The target is a helix-turn-helix domain-containing protein from Negativicutes.

Target sequence: MKFTDVMTTKEAAAIWGRSQVGIKQLCTGLQGRPPRLIVDVECRKSGGTWLVTKAGMTRLYGEPEE

Starting nanobody, numbered sequentially along the chain: EVQLVESGGGLVQAGDSLRLSCTASGRLSSGYLMAWFRQAPGKEREFVSVINTGDGRTDYADSVRGRFSISADSAKNTVYLQMNSLKPEDTAVYYCAVTGSYYDDDDDEYVWKTHWGQGTQVTVSS

The two are predicted to dock like this:
């Protein structure tokens, strides 16, 4: 695994052009609905911050545009 | 605590089919995710497929799309992975994972966590 394969929700939001709250909800779910990212695999809470994988984001949204 | 039992692995030839099963025991939320991952020797564990048992939404890794099919029997807490047109590159230990919601005493809230099975070996010879 490379450092570029994991990022914060803020970083992912910037890369995929989405809101940070929206990316966080991929990890936490919304109102009893399960998350869309697989927790502990495609995202994980670390030290109070959610991290997401490039693989997980790409699975949901495809490759980002620069 | 949720426990998972995978079954259905084995040795087959290229082009054959196999069906994997994963049964969860213990308490699960009304909507949960069940997923399959695989790990070949010397490689990282990789995503294969996932199903949301609440709405039936599925997803697949590109390498298996069109060949593998995930389904669930919610009455049995069981998820199946139908693997068709198997290739030697599909050789791996296949792991079942379930993501469910449970109460976290430390944060006084419900959180999602993933539990893993012990894996089942699939070997595809040429």
């Amino acid at each position: 695994m490379k450092f570029t394969d994991v990022m914060t929700t803020k970083e992912a939001a910037a890369i995929w052009g989405r809101s940070q709250v929206g990316i966080k909800q991929l990890c936490t779910g919304l109102q009893g609905r399960p998350p869309r990212l697989i927790v502990d695999v495609e995202c994980r809470k670390s030290g109070g911050t959610w991290l997401v994988t490039k693989a997980g984001m790409t699975r949901l949204y495809g490759e980002p545009e620069e | 605590e949720v426990q998972l039992v995978e079954s259905g692995g084995g040795l087959v030839q290229a082009g054959d089919s196999l069906r994997l099963s994963c049964t969860a025991s213990g308490r699960l939320s009304s909507g949960y995710l069940m997923a399959w991952f695989r790990q070949a020797p010397g490689k990282e564990r990789e995503f294969v497929s996932v199903i949301n048992t609440g709405d039936g939404r599925t997803d697949y890794a590109d390498s298996v799309r069109g060949r593998f099919s995930i389904s669930a029997d919610s009455a049995k807490n069981t998820v199946y992975l139908q693997m068709n047109s198997l290739k030697p590159e599909d050789t791996a230990v296949y792991y079942c994972a379930v993501t469910g919601s449970y109460y976290d005493d430390d944060d006084d809230e419900y959180v999602w966590k993933t539990h893993w099975g012990q894996g089942t070996q699939v070997t595809v010879s040429s």

Every structure and outcome here is a computed prediction, with no measured affinity behind it.

Problem: Suppose the nanobody gets tyrosine in place of Gly54 (CDR2), asparagine in place of Gly100 and glutamine in place of Val111 (both CDR3). None steadily touches the target. Would predicted binding be upgraded?

Solution: Yes, greatly, and this becomes the working design. Tyr54 hydrogen-bonds to target Arg33 and packs against it and Pro34, while Asn100 and Gln111 make no steady contact. Binder Leu33 also gains target Ile38, and binder Trp112 gains target Thr28 and Val39. Tyrosine's ring and hydroxyl plausibly suit this loop, though the three mutations share the credit.

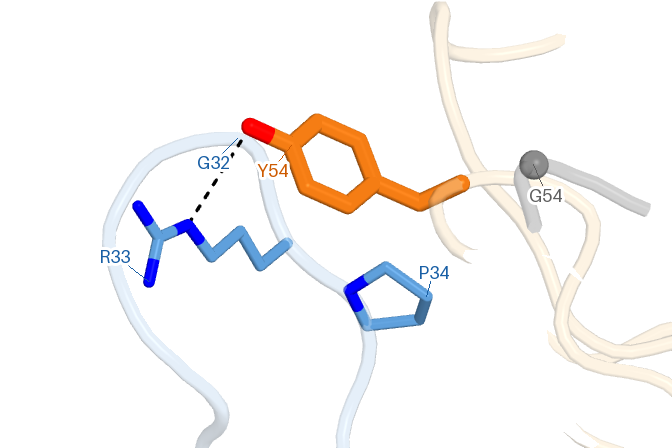
Tyrosine (orange) in place of Gly54 (gray), with target Gly32, Arg33 and Pro34 (blue). These views use one predicted model apiece and draw its polar contacts as dashes; only those that persist from model to model count as bonds in the text.

Problem: Are proline in place of Ser30, leucine in place of Val50 and tyrosine in place of Asp59 harmful or helpful to the complex? Ser30 has no steady contact, Val50 packs on target Ile38, and Asp59 packs and forms a salt bridge with target Arg59.

Solution: Harmful, as predicted, so the working design stays. Leu50 keeps target Ile38, and Tyr59 lies against target Arg59 and Leu60. Binder Leu33 trades target Pro34 for Arg36, while binder Phe47 and Trp112 each lose a contact. The missing salt bridge and shifted packing may both matter.

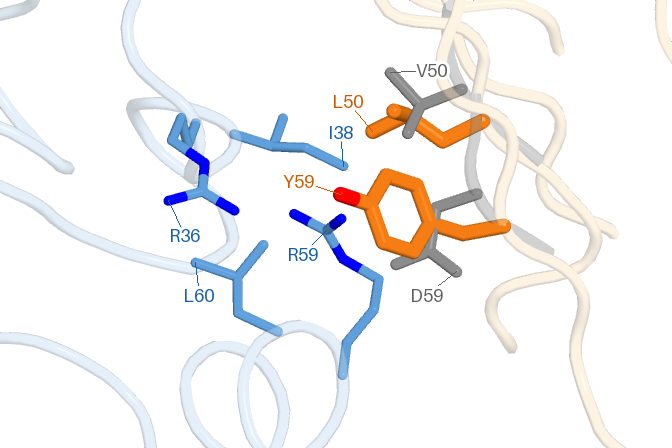
Tyrosine in place of Asp59 and leucine in place of Val50, with target Arg36, Ile38, Arg59 and Leu60.

Problem: Is a variant with leucine in place of Gly31, tryptophan in place of Val50 and histidine in place of Lys113 an upgrade or a downgrade? The old residues respectively graze target Pro34, pack on Ile38 and graze Asp40.

Solution: A large predicted downgrade. Leu31 reaches target Gly32, but Trp50 only brushes target Arg36, Ile38 and Arg59, and binder Leu33, Tyr54 and Asp59 each lose a packing contact. Tryptophan may be too bulky for valine's space.

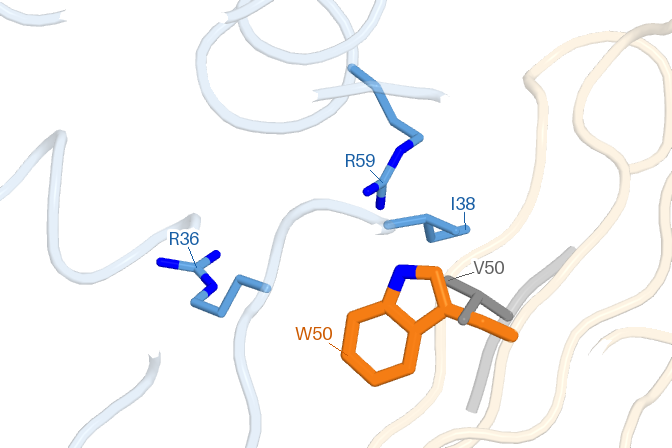
Tryptophan in place of Val50, with target Arg36, Ile38 and Arg59.

Problem: Suppose we put glycine in place of Ser30, phenylalanine in place of Leu33 and phenylalanine in place of Asp59. Leu33, in CDR1, rests on target Pro34 and Ile38, and Asp59 pairs with target Arg59. Would that be an upgrade?

Solution: No, a steep predicted downgrade, with no reliable bound arrangement. A rigid ring may fit poorly where leucine sat, and Phe59 cannot form a salt bridge.

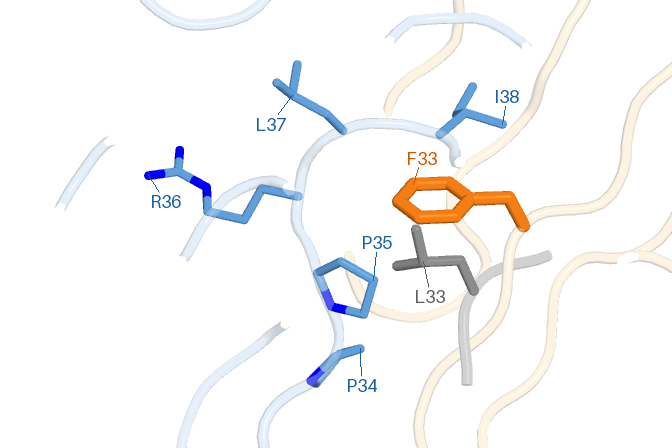
Phenylalanine in place of Leu33, with target Pro34 through Ile38.

Problem: In CDR2, are glycine in place of Val50, glutamate in place of Asn52 and leucine in place of Tyr54 harmful or helpful? Val50 meets target Ile38, Asn52 meets Pro34, and Tyr54 holds Arg33 and Pro34.

Solution: Very harmful in the prediction, which cannot place the nanobody confidently. Glycine offers no side chain for packing and leucine no hydroxyl, so several contacts probably weaken together.

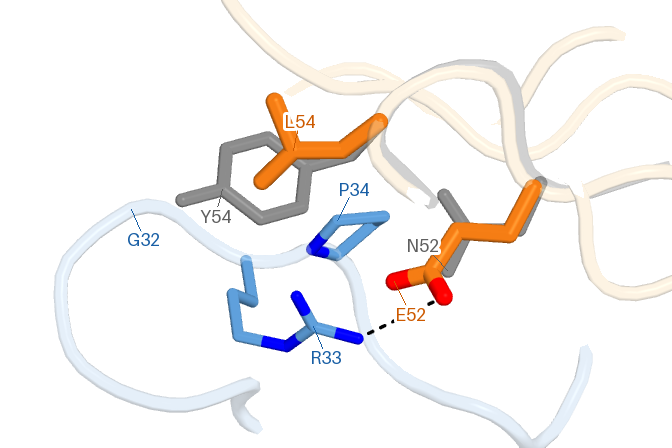
Leucine in place of Tyr54 and glutamate in place of Asn52, with target Gly32, Arg33 and Pro34.

Problem: Do alanine in place of Gly31, phenylalanine in place of Tyr54 and arginine in place of Thr114 make an upgrade or a downgrade? Gly31 grazes target Pro34, Tyr54 hydrogen-bonds to target Arg33, and Thr114 makes backbone-involving hydrogen bonds with target Val39 and Asp40.

Solution: A major predicted downgrade, leaving the binding geometry uncertain. Phenylalanine lacks tyrosine's hydroxyl, and long arginine may be unable to mimic threonine's close approach to the backbone.

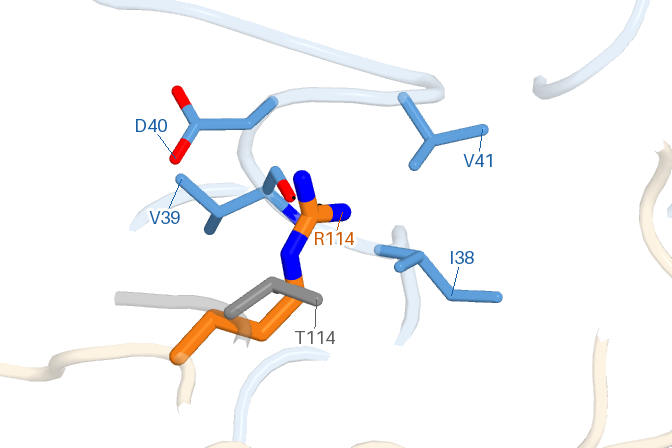
Arginine in place of Thr114, with target Ile38 through Val41.

Problem: Suppose the variant has leucine in place of Tyr32, glutamate in place of Asp59 and arginine in place of Thr114. The old residues respectively brush target Pro34, pair with Arg59, and bond to Val39 and Asp40. Would that be an upgrade?

Solution: No, predicted binding is far worse, without a dependable pose. Glutamate preserves the charge, so charge at 59 is not enough to rescue this combination. Arg114, shared with the previous variant, is one suspect.

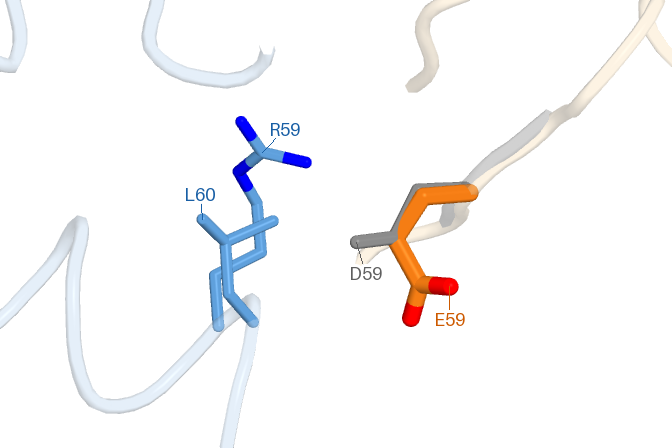
Glutamate in place of Asp59, laid onto the earlier design's pose, with target Arg59 and Leu60.

Problem: Are glutamate in place of Leu33, aspartate in place of Asn52 and serine in place of Thr53 harmful or helpful? Leu33 and Asn52 both touch target Pro34, Leu33 also touches Ile38, and Thr53 has no steady partner.

Solution: Strongly harmful by prediction, and no convincing complex emerges. Two carboxylates would face nonpolar side chains, probably shedding water with little in return.

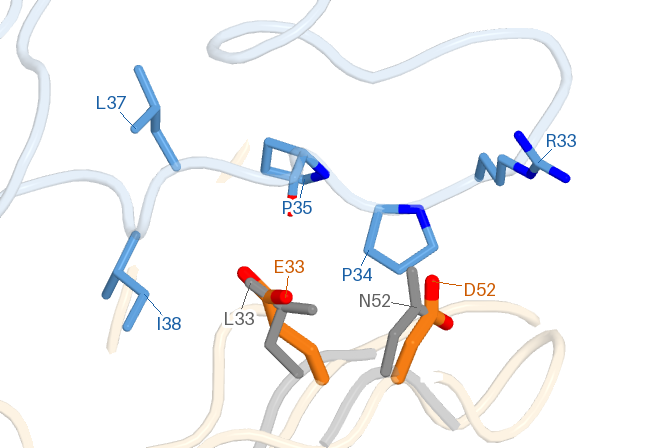
Glutamate in place of Leu33 and aspartate in place of Asn52, with target Arg33, Pro34, Pro35 and Ile38.

Problem: Is a CDR1 with alanine in place of Ser30, aspartate in place of Gly31 and valine in place of Leu33 an upgrade or a downgrade? Ser30 has no steady contact, Gly31 skims target Pro34, and Leu33 spans Pro34 and Ile38.

Solution: A predicted downgrade. Asp31 and Val33 both pack on target Pro34, but position 33 loses Ile38. Valine seems too short to reach both.

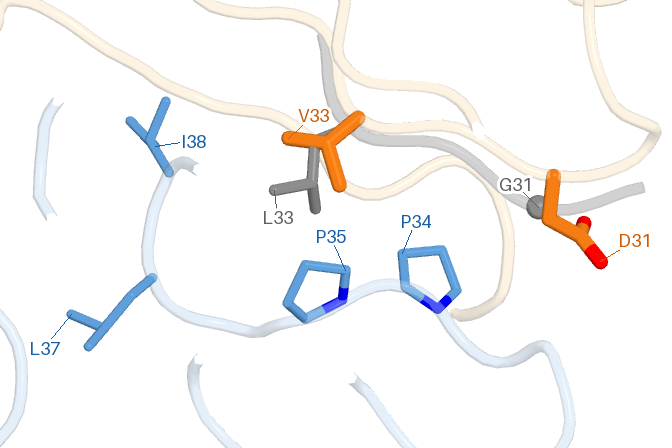
Valine in place of Leu33 and aspartate in place of Gly31, with target Pro34, Pro35 and Ile38.

Problem: Suppose CDR3 gets leucine in place of Ser101, tyrosine in place of Asp105 and glycine in place of Asp108. None steadily touches the target. Would that be an upgrade?

Solution: Yes, a predicted upgrade, and this becomes the working design. Leu101 just brushes target Gly32, and the other two make no steady contact, so their contacts hardly explain the gain. Removing two negative charges from an acidic loop might favor a better shape.

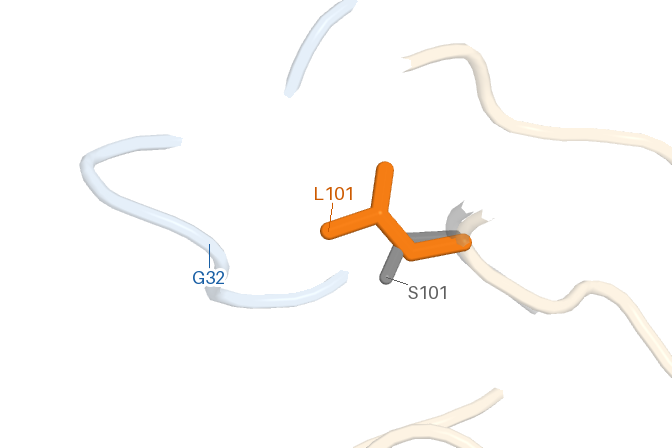
Leucine in place of Ser101, with target Gly32.

Problem: Are leucine in place of Gly31, threonine in place of Tyr32 and aspartate in place of Leu33 harmful or helpful? The first two graze target Pro34, and Leu33 now covers target Pro34, Pro35 and Ile38.

Solution: Predicted to be very harmful, with no trustworthy placement. Short, charged aspartate is probably a poor match for that nonpolar patch.

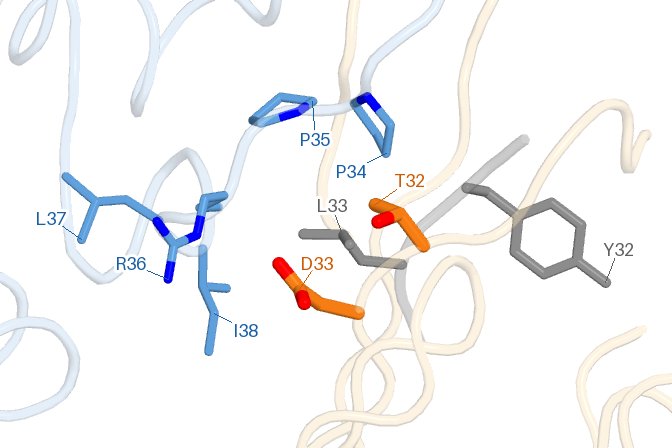
Aspartate in place of Leu33 and threonine in place of Tyr32, with target Pro34 through Ile38.

Problem: Do arginine in place of Leu33, serine in place of Thr53 and glutamate in place of Gln111 make an upgrade or a downgrade? Only Leu33 has steady contacts, with the target's two prolines and Ile38.

Solution: A severe predicted downgrade, and the pose is unresolved. Positive charge at 33 appears no more welcome than negative, perhaps also because target Arg36 is nearby.

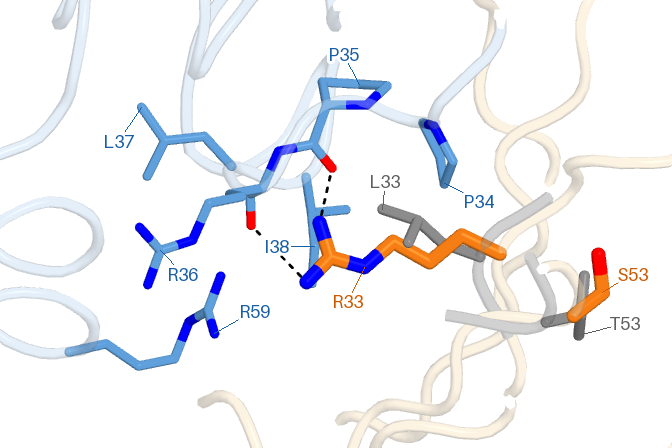
Arginine in place of Leu33 and serine in place of Thr53, with target Pro34 through Ile38 and Arg59.

Problem: Suppose we use isoleucine in place of Leu33, tryptophan in place of Tyr54 and histidine in place of Thr114. These positions respectively hold the target's proline patch, Arg33 and Pro34, and Val39 and Asp40. Would that be an upgrade?

Solution: No, predicted binding drops sharply and no pose is credible. Isoleucine branches earlier than leucine and the other two are larger than before, so shape may matter as much as chemical class.

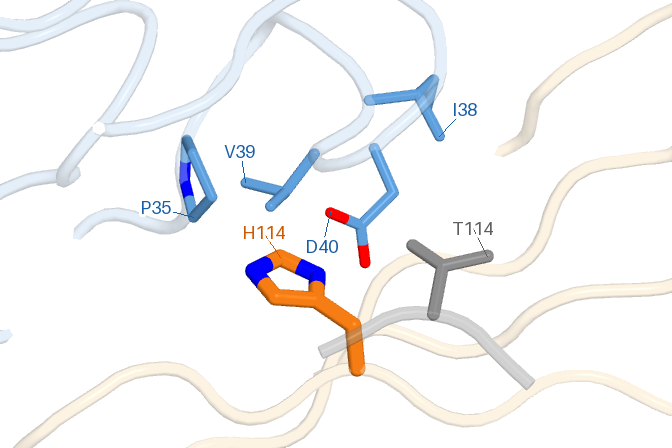
Histidine in place of Thr114, with target Pro35, Ile38, Val39 and Asp40.

Problem: Are phenylalanine in place of Gly31, aspartate in place of Tyr32 and phenylalanine in place of Lys113 harmful or helpful? The first two lightly touch target Pro34, and Lys113 lightly touches target Asp40.

Solution: Highly harmful in the prediction, which settles on no clear complex. Such faint contacts do not explain the loss, though these residues may support loop shape.

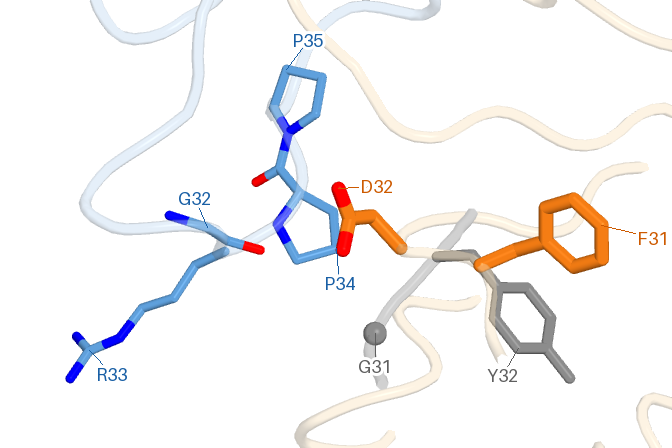
Aspartate in place of Tyr32 and phenylalanine in place of Gly31, laid onto the earlier design's pose, with target Gly32 through Pro35.

Problem: Do glycine in place of Asn100, lysine in place of Leu101 and glutamate in place of Tyr102 make an upgrade or a downgrade? Their only contact is Leu101 grazing target Gly32.

Solution: A large predicted downgrade. No new residue touches the target steadily, yet binder Leu33 loses target Ile38 and binder Trp112 loses target Val39. Both contacts appeared in the variant that introduced Asn100, hinting that this stretch supports them indirectly.

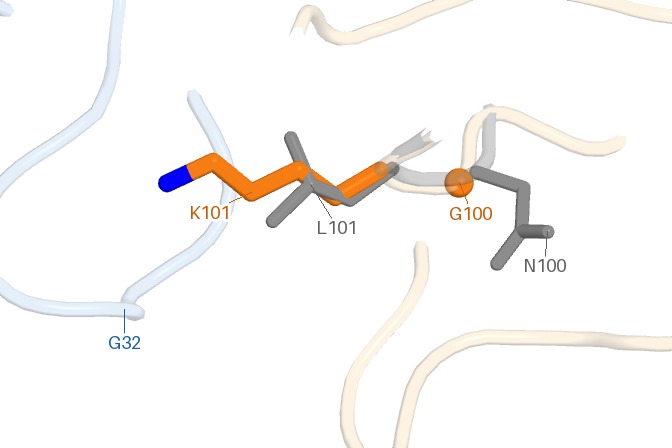
Lysine in place of Leu101 and glycine in place of Asn100, with target Gly32.

Problem: Suppose the variant carries tyrosine in place of Leu33, lysine in place of Val50 and glutamate in place of Asn52. The old residues together cover target Pro34, Pro35 and Ile38. Would that be an upgrade?

Solution: No, a heavy predicted downgrade, with the docking left in doubt. A larger ring and two charges probably disrupt the nonpolar packing.

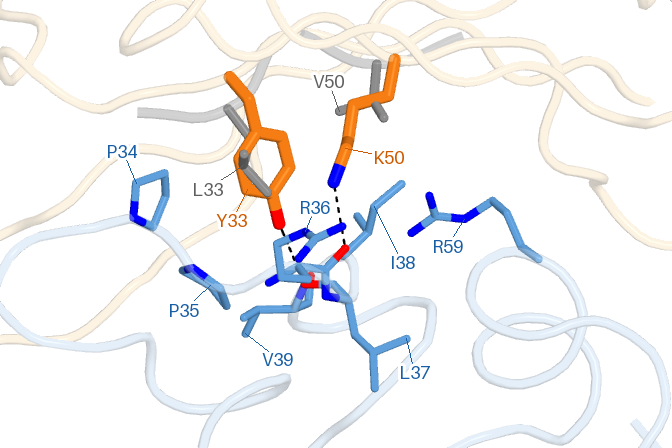
Tyrosine in place of Leu33 and lysine in place of Val50, with target Pro34 through Val39 and Arg59.

Problem: Are tyrosine in place of Leu33, arginine in place of Tyr54 and asparagine in place of Asp59 harmful or helpful? The old residues respectively engage the target's proline patch, Arg33 and Arg59.

Solution: Predicted to be very harmful, with no secure binding mode. Arg54 might repel target Arg33, and neutral Asn59 gives up the salt bridge.

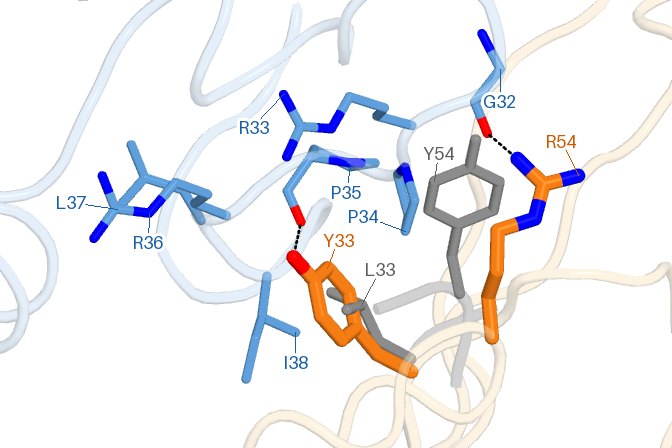
Tyrosine in place of Leu33 and arginine in place of Tyr54, with target Gly32 through Ile38.

Problem: Do methionine in place of Gly31, alanine in place of Leu33 and phenylalanine in place of Trp112 make an upgrade or a downgrade? Gly31 grazes and Leu33 covers the target's proline patch. Trp112 hydrogen-bonds to the backbone of target Thr28 and packs on Thr28, Gly32 through Pro35, and Val39.

Solution: A large predicted downgrade. Ala33 keeps only target Pro34, and Phe112, lacking the indole NH, loses the hydrogen bond and its packing on target Thr28 and Val39. Met31 gains target Gly32 and Arg33, binder Thr99 gains target Pro35, and binder Asp107 pairs with target Lys45, but these apparently cannot compensate.

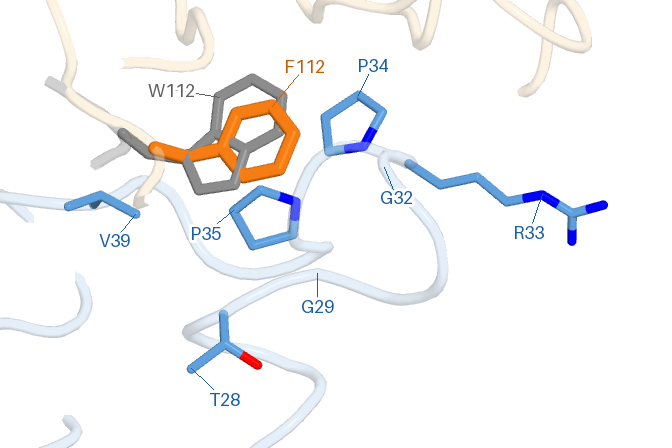
Phenylalanine in place of Trp112, with target Thr28, Gly32 through Pro35, and Val39.

The best design overall is the working design carrying Tyr54, Asn100, Leu101, Tyr105, Gly108 and Gln111. It is predicted to bind far better than the start, with moderate confidence in the interface.

Final sequence: EVQLVESGGGLVQAGDSLRLSCTASGRLSSGYLMAWFRQAPGKEREFVSVINTYDGRTDYADSVRGRFSISADSAKNTVYLQMNSLKPEDTAVYYCAVTNLYYDYDDGEYQWKTHWGQGTQVTVSS

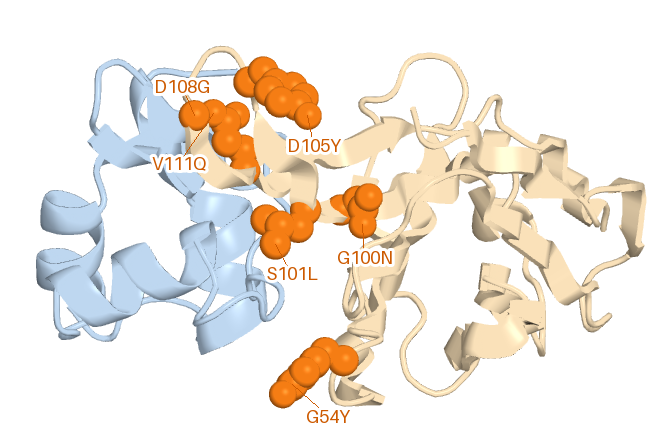
The whole final complex, with the target pale blue, the binder pale orange and side chains that differ from the start as orange spheres.

The predictions favor close nonpolar packing on the target's loop around Pro34, Pro35 and Ile38, supplied by binder Leu33, compact Val50 and broad Trp112. Binder Asn52 adds contact with target Pro34, and framework Phe37, Phe47 and Trp116 together cover target Ile38, Val41 and Arg59. The favored polar partners are tyrosine at 54 for target Arg33, aspartate at 59 for target Arg59, tryptophan's NH at 112 for the target Thr28 backbone, and small threonine at 114 beside target Val39 and Asp40.

The predictions argue against charge or altered shape at binder 33 and 50, extra bulk at 114, and giving up those polar partners. They also advise against treating lightly contacting positions such as 31, 32 and 100 to 102 as free to change. Since mutations always came in threes, each single-position preference remains an inference.